Tuning a minibinder against a bacterial methyltransferase

The target is a bacterial class I SAM-dependent methyltransferase, possibly one domain of a larger protein. The binding site consists mainly of loops and neighbouring helices, where charged side chains surround small hydrophobic patches.

Target sequence: MTDRTRARALARESNAAGDAVGWFERLYAEAERGDALVPWADLAPNPHVVEWLERAAPTPGRALDVGCGLGDTAEELARRGHDVLAIDVSPTAVAAARARFPQSRVDYRALDLRALPSALAGAFDLVVECYTLQVLPAPARGAIVATLRRAVAPGGMLLVVARGREADEPEGEMPWPLTRTEIEAIADAGFVRESFEDFLDDEKPPVRRFRATFRRQT

Starting binder, 94 residues: GLAEALRDAFEEFIKEFRDAGDDDAADAFEEFKDKFFDDIDGDDDLSDDEIRVRFEEARLRTAKDVGIAKDERILFFQRILAKIRKYARENDDD

In silico complex, binder last:
Amino acid sequence: MTDRTRARALARESNAAGDAVGWFERLYAEAERGDALVPWADLAPNPHVVEWLERAAPTPGRALDVGCGLGDTAEELARRGHDVLAIDVSPTAVAAARARFPQSRVDYRALDLRALPSALAGAFDLVVECYTLQVLPAPARGAIVATLRRAVAPGGMLLVVARGREADEPEGEMPWPLTRTEIEAIADAGFVRESFEDFLDDEKPPVRRFRATFRRQT
Amino acid sequence: GLAEALRDAFEEFIKEFRDAGDDDAADAFEEFKDKFFDDIDGDDDLSDDEIRVRFEEARLRTAKDVGIAKDERILFFQRILAKIRKYARENDDD
């Protein structure tokens, strides 16, 4: 089981100071010094994104990876022919991703995930978000969801992967599983949910996952 | 160079697993190290960037095949990647 003690401590401090995202940079900076582990940085493309890409085989186009971390999923999108922008709030994470993949064509940028630049609005045929919403407290999620919606081009698709729970289950500690209702709420403001999958993965112990796709209407 | 810095980091972190009594993990990482350095030592003209690319290719090829526990794999390779970044900062010619 991956140790989340340091990440949780930094998140609690940052959230108590009214900054839901500032702890990401602090954690990545500590990890660069060897002082902390980044618990979500598996150093492999997200297997639930990979499975979906294999099955759905979307036509390559412009793709956005939101909360790209150390770059693994963004590189998988690029390997499949997508023209990828990969964004994270942490400049240290972005620098680390660039250092890992020095010959990559992925465009890595440190950007505030809550405030998408207007030049990027409606710019992406495929937007991928995995695991970022679940490390934010509920009041902070709406701004990220707004960014996800704004980034998708007319007719484009949004893919979301998260830990899942029933509404009557305890939330526990970060990372907080999302409910089906929370994920389906993305199908507002001109988006239609095209799929919702609820499954146990092959981790030990198994983790319940939600994987959902949304299509932006014209 | 970067190859020497990487070899030193591998030896250090493998020793930590052995000192903790986790010989299975230490053996698996030593096998990775030996295969990786056999590959790069056979090519005298590799740039630091080419070494990084080969490291990532070797890592992805091996990590799923050898049954290394996820937490041990993440700990080991995140620390190796941090050493690569430290080397780049200390050897960056401004």
């Amino acid at each position: 089981m991956t140790d989340r003690t340091r990440a949780r401590a930094l998140a609690r401090e940052s959230n108590a100071a009214g900054d839901a995202v500032g702890w990401f940079e602090r954690l990545y900076a500590e990890a660069e010094r060897g002082d902390a582990l980044v618990p979500w940085a598996d150093l492999a493309p997200n297997p639930h994104v990979v499975e979906w890409l294999e099955r759905a085989a979307p036509t390559p186009g412009r793709a956005l990876d939101v909360g790209c971390g150390l770059g693994d999923t963004a590189e998988e999108l690029a390997r499949r022919g997508h023209d990828v922008l990969a964004i994270d709030v942490s400049p240290t994470a972005v620098a680390a991703a660039r250092a890992r993949f020095p010959q990559s064509r992925v465009d890595y940028r440190a950007l505030d995930l809550r405030a998408l630049p207007s030049a990027l609005a409606g710019a992406f045929d495929l937007v991928v978000e995995c695991y970022t919403l679940q490390v934010l407290p509920a009041p902070a999620r709406g701004a990220i969801v707004a960014t996800l919606r704004r980034a998708v081009a007319p007719g484009g698709m949004l893919l979301v992967v998260a830990r899942g729970r029933e509404a009557d289950e305890p939330e526990g500690e970060m990372p907080w599983p999302l409910t089906r209702t929370e994920i389906e709420a993305i199908a507002d403001a001109g988006f239609v949910r095209e799929s919702f999958e609820d499954f146990l993965d092959d981790e030990k112990p198994p983790v319940r996952r939600f994987r959902a796709t949304f299509r932006r209407q014209t | 160079g970067l190859a020497e810095a990487l070899r030193d980091a591998f030896e250090e972190f493998i020793k930590e697993f052995r000192d903790a009594g986790d010989d299975d993990a230490a053996d698996a990482f030593e096998e990775f190290k030996d295969k990786f350095f056999d590959d790069i030592d056979g090519d005298d003209d590799l740039s630091d960037d080419e070494i990084r690319v080969r490291f990532e290719e070797a890592r992805l090829r091996t990590a799923k095949d050898v049954g290394i526990a996820k937490d041990e794999r993440i700990l080991f390779f995140q620390r190796i990647l941090a050493k690569i970044r430290k080397y780049a900062r200390e050897n960056d010619d401004d």

All structures and outcomes here are computed predictions, and none has been measured in an experiment.

The binder meets the target through its third and fourth helices. Helix 3 lies near target R100 to Q103, while helix 4 follows the target loop from L37 to L43 and reaches target E32. Each candidate carries mutations in the binder and is compared with the parent, the best design so far.

The first candidate combines D49N in helix 3 with L75F in helix 4, and it scores above the parent. Binder D49 rests against target P102, which the neutral asparagine only grazes. Binder L75 hardly reaches target L37, whereas the phenylalanine lies against target M1, T2, A36 and L37. A larger ring plausibly covers this partly hydrophobic patch better, although neither mutation is tested alone. Both are carried forward.

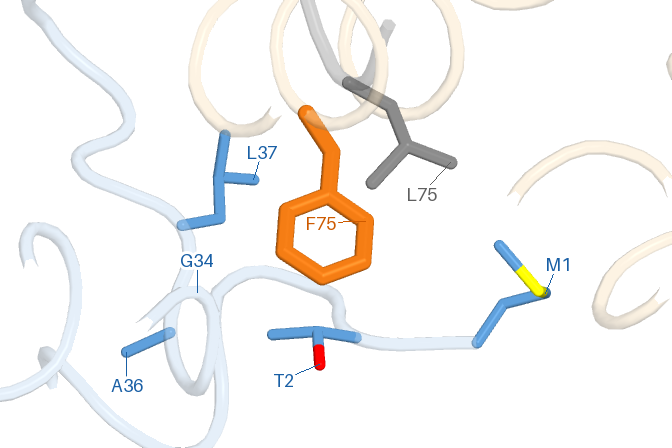
L75F beside target M1, T2, A36 and L37, with the old side chain gray, the new one orange and target residues blue. In every panel, a dashed line is a polar contact in that particular model; the text goes by what most predictions agree on, which may be fewer bonds.

D94N, at the binder's C-terminus, is predicted to be harmless but brings no gain. Neither side chain makes a lasting contact with the target, so this charge seems to matter little. The parent stays.

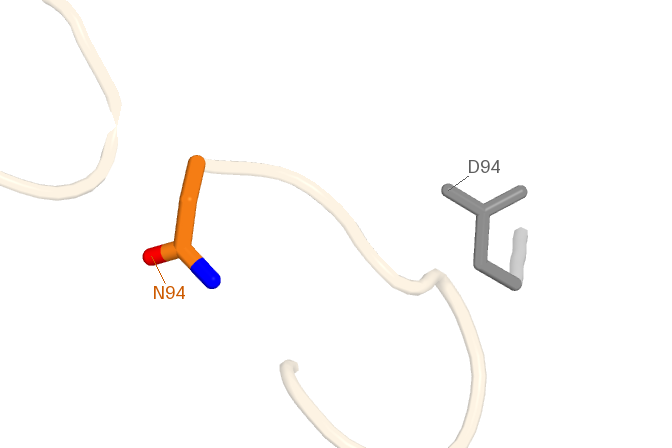
D94N, with the old binder laid onto the new pose and no target residue near enough to draw.

With F17A in helix 1 and R85D in helix 4, the next candidate scores far below the parent. Alanine gives up the phenylalanine's contact with target M1. Binder R85 forms a salt bridge with target E32 and lies against target A96 and A99; the short aspartate loses the bridge and merely brushes the alanines. Reversing the charge near a glutamate is a likely cost, but removing the ring may also contribute.

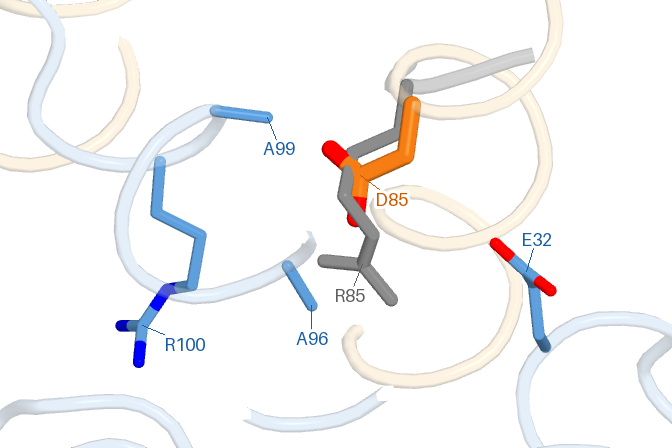
R85D with target E32, A96, A99 and R100.

Pairing F17N with R52K in helix 3 is predicted to be harmful. Asparagine also loses touch with target M1. Binder R52 donates a hydrogen bond to the backbone of target R100 and leans on target P102, while lysine only skims target A99 and P102. Either loss could account for the drop, and both mutations are discarded.

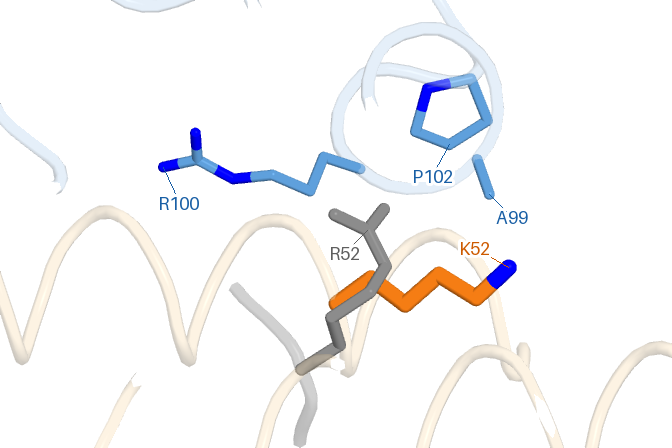
R52K with target A99, R100 and P102.

L60R, in helix 3, is predicted to be helpful. The leucine scarcely meets target L43 and A44, but the longer arginine reaches target P45 and R79. The binder also repositions: its R59 moves a hydrogen bond from the backbone of target L43 to that of target D42, and its E56 gains contact with target F101. The added reach may outweigh the repulsion expected near target R79. This candidate becomes the parent.

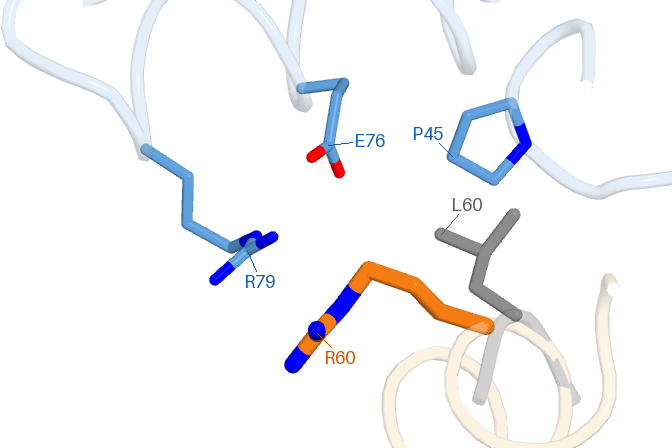
L60R with target P45, E76 and R79, the old binder laid onto the new pose.

Next door, R59Y scores far below the new parent. Binder R59 forms a salt bridge with target D42, bonds to its backbone and rests against target L43. Tyrosine keeps the backbone bond and the L43 contact but cannot supply the charge, and the binder shifts, pulling its R60 off target P45. This acidic stretch of the target seems to favor a positive partner.

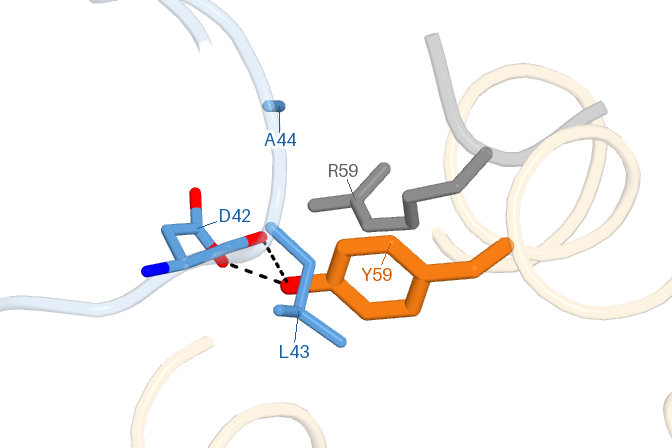
R59Y with target D42, L43 and A44.

I74L, in helix 4, comes out level with the parent. Isoleucine contacts target A41, whereas leucine contacts target D42 and L43. The binder settles differently, returning its R59 hydrogen bond to target L43 and forming a salt bridge between its K70 and target D42. Either aliphatic shape appears to fit, and the parent is kept.

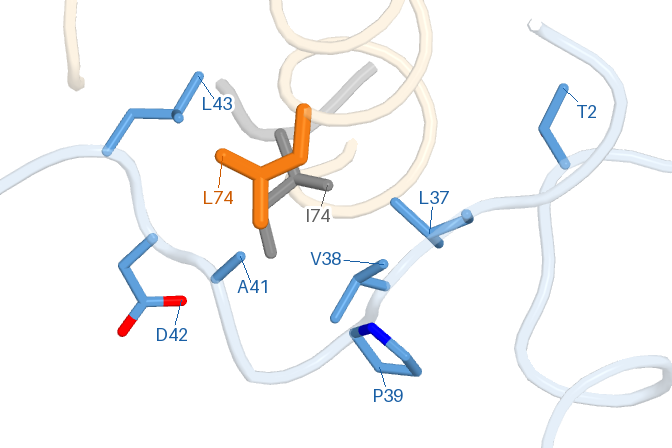
I74L beside the target loop, including L37, A41, D42 and L43.

Combining I74L with D94N is likewise predicted to be harmless, with no improvement. The leucine makes the same contacts, the same repositioning follows, and the binder's terminus stays clear of the target. Neither mutation is kept.

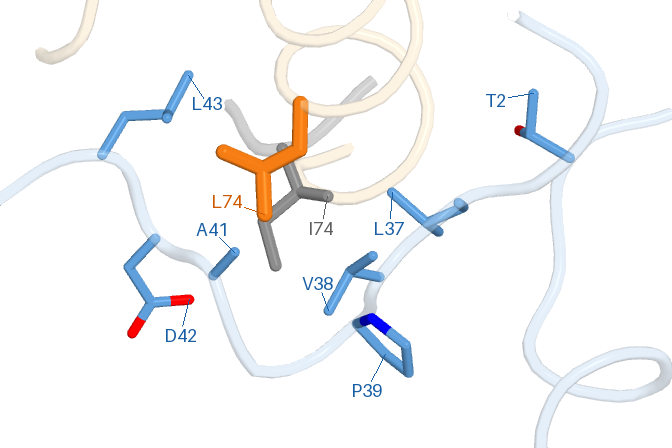
I74L in the double mutant, with target A41, D42 and L43.

For K70Y, in helix 4, the score falls below the parent's. The lysine lies against target E203, near the similarly charged target R209. Tyrosine keeps the E203 contact, adds one with target D42 and hydrogen bonds to the backbone of target P39. Those gains do not pay off, perhaps because a positive charge suits the acidic surroundings, or because binder R60 loses contact with target R79.

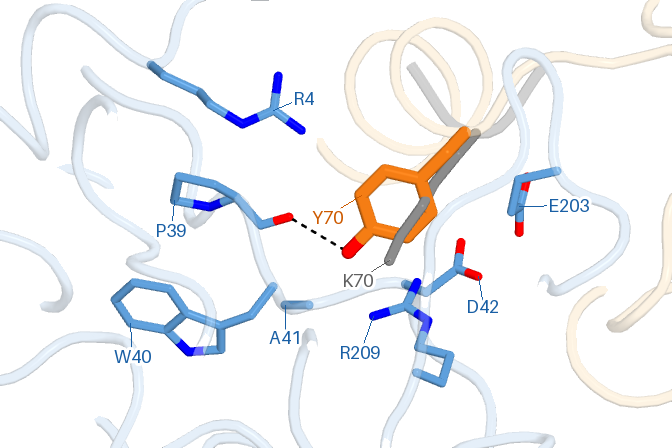
K70Y with target P39, D42, E203 and R209.

R59Y together with D94N is predicted to be very harmful. This time the tyrosine loses both the salt bridge and the backbone bond to target D42, and only brushes target L43. Binder N94 is again away from the interface. Since D94N alone changes little, the tyrosine is the probable cause.

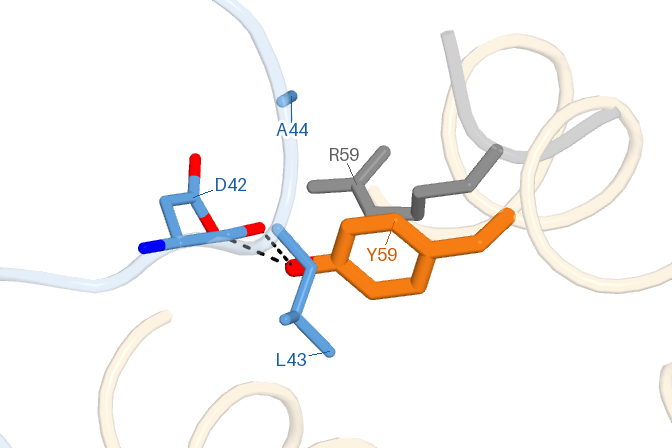
R59Y in the double mutant, with target D42, L43 and A44.

The conservative E50D, in helix 3, scores below the parent. The glutamate has no persistent target contact, the aspartate just grazes target Q103, and binder V66 loses contact with target D202. These small differences explain little, though aspartate is generally a poorer helix former than glutamate.

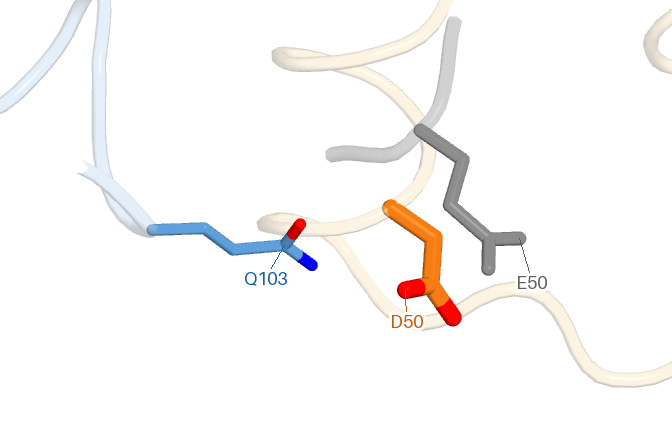
E50D with target Q103.

A candidate carrying the loop mutation D22N along with R59Y lands far below the parent. The model cannot place this binder reliably, so its contacts cannot be read. In the parent, binder D22 has no lasting target contact, while binder R59 grips target D42. The result fits the other R59Y candidates, though D22N may add a cost.

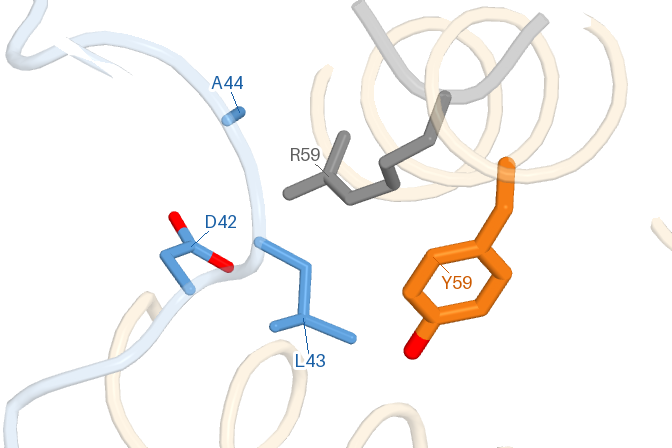
R59Y with target D42, L43 and A44, the variant laid onto the earlier design's pose.

D71T, in helix 4, leaves the score about unchanged. The aspartate sits against target M1 and T2, with a backbone hydrogen bond to T2, while threonine makes only glancing contact with target D3. These particular contacts with the target's N-terminus appear dispensable. The parent stands.

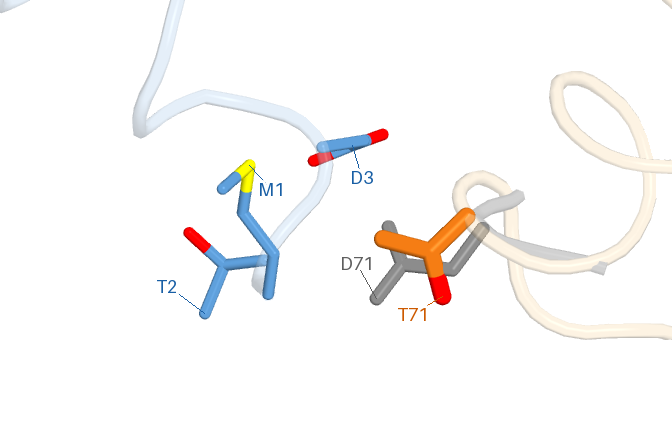
D71T with target M1, T2 and D3.

R60E with E72I in helix 4 is predicted to be harmful. The glutamate loses the arginine's contacts with target P45 and R79, and the isoleucine loses a faint contact with target M1. The binder slips into an arrangement like that seen with I74L. An opposite charge thus gains no salt bridge to target R79, suggesting that reach matters at binder position 60, although E72I may share the blame.

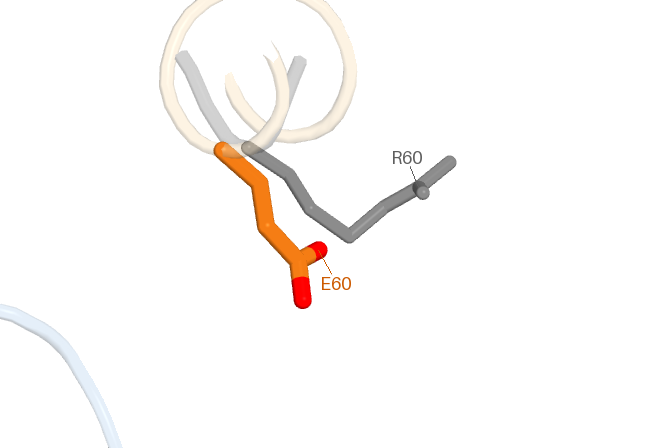
R60E, with the old binder laid onto the new pose and no target residue within drawing range.

In helix 2, D39S scores below the parent. Neither side chain has a steady hold on the target. The binder rearranges much as it does with the harmless I74L, so the contacts do not explain the drop.

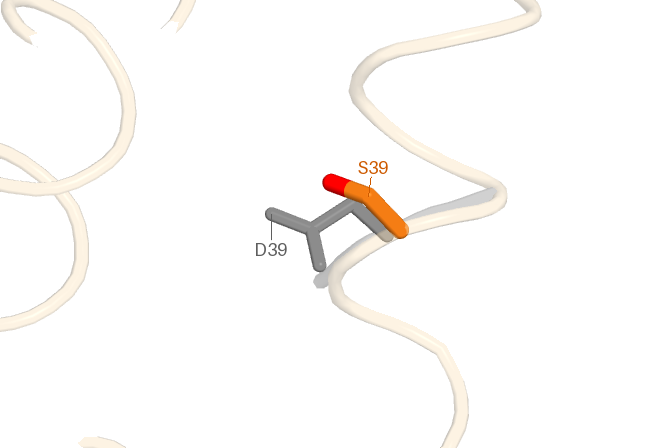
D39S, with the old binder laid onto the new pose and no target residue close enough to show.

F75Y and F77N, both in helix 4, are together predicted to be severely harmful. No dependable placement emerges for this candidate. In the parent, binder F75 covers target M1 and L37, while binder F77 only brushes target L43. The added hydroxyl may suit that hydrophobic patch poorly, or replacing the F77 ring may weaken the binder's own core; the two cannot be separated.

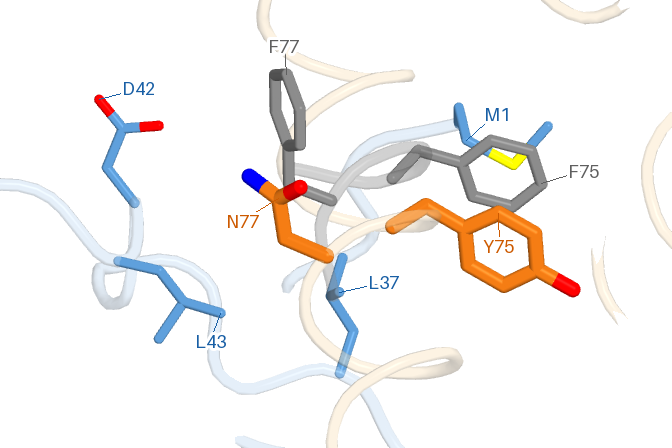
F75Y and F77N with target M1, L37, D42 and L43.

On its own, R52K scores below the parent. Here the arginine hydrogen bonds to the backbone of target A99, whereas lysine only skims target A99 and P102. The binder shifts, and its R59 loses the salt bridge to target D42. Both R52K candidates lose a bond to the target backbone, suggesting that arginine's broad guanidinium group does something lysine's single amine does not.

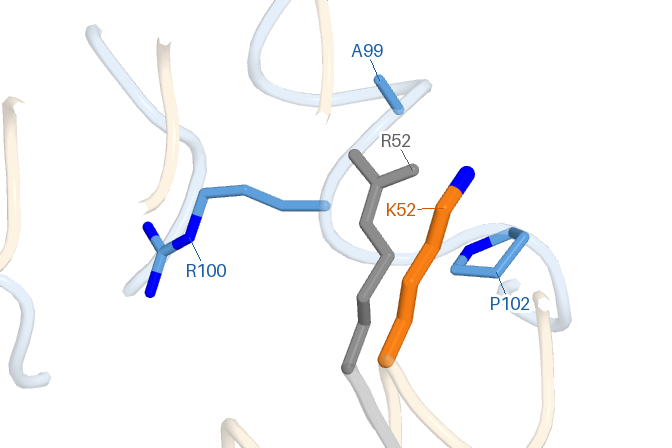
The single mutation R52K with target A99, R100 and P102.

The best design overall carries D49N, L75F and L60R. It scores far above the starting binder, and its interface is predicted with confidence.

Final binder: GLAEALRDAFEEFIKEFRDAGDDDAADAFEEFKDKFFDDIDGDDDLSDNEIRVRFEEARRRTAKDVGIAKDERIFFFQRILAKIRKYARENDDD

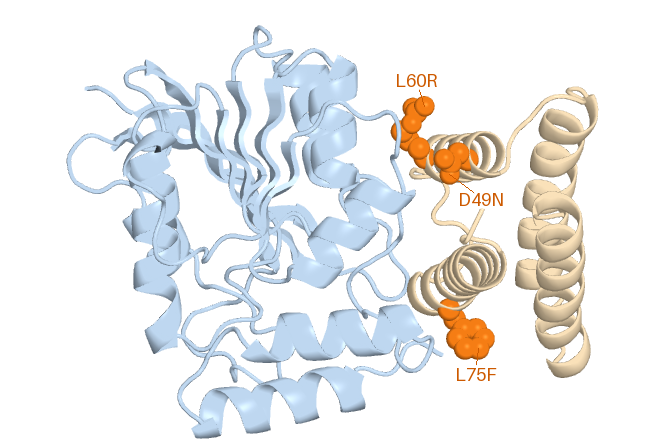
The final complex, with the target pale blue, the binder pale orange and side chains that differ from the start as orange spheres.

Along binder helix 3, the predictions favor arginines: R59 paired with target D42, R52 bonded to the target backbone around A99 and R100, and R60 reaching target P45 and R79. Along helix 4, they favor lysine over tyrosine at position 70 near target E203, and accept isoleucine or leucine at 74. Binder F75 over target M1 and L37, and binder R85 opposite target E32, also look desirable, though that evidence comes only from paired mutations. Binder E56, R73, Q78 and L81 contribute to the modelled interface but are never varied.

The predictions argue most firmly against tyrosine at binder position 59, and also against lysine at 52. More tentatively, they disfavor acidic residues at binder positions 60 and 85 and the removal of binder F17 or F77. Positions away from the interface need care too: D94N is tolerated, but D39S and E50D both lower the score.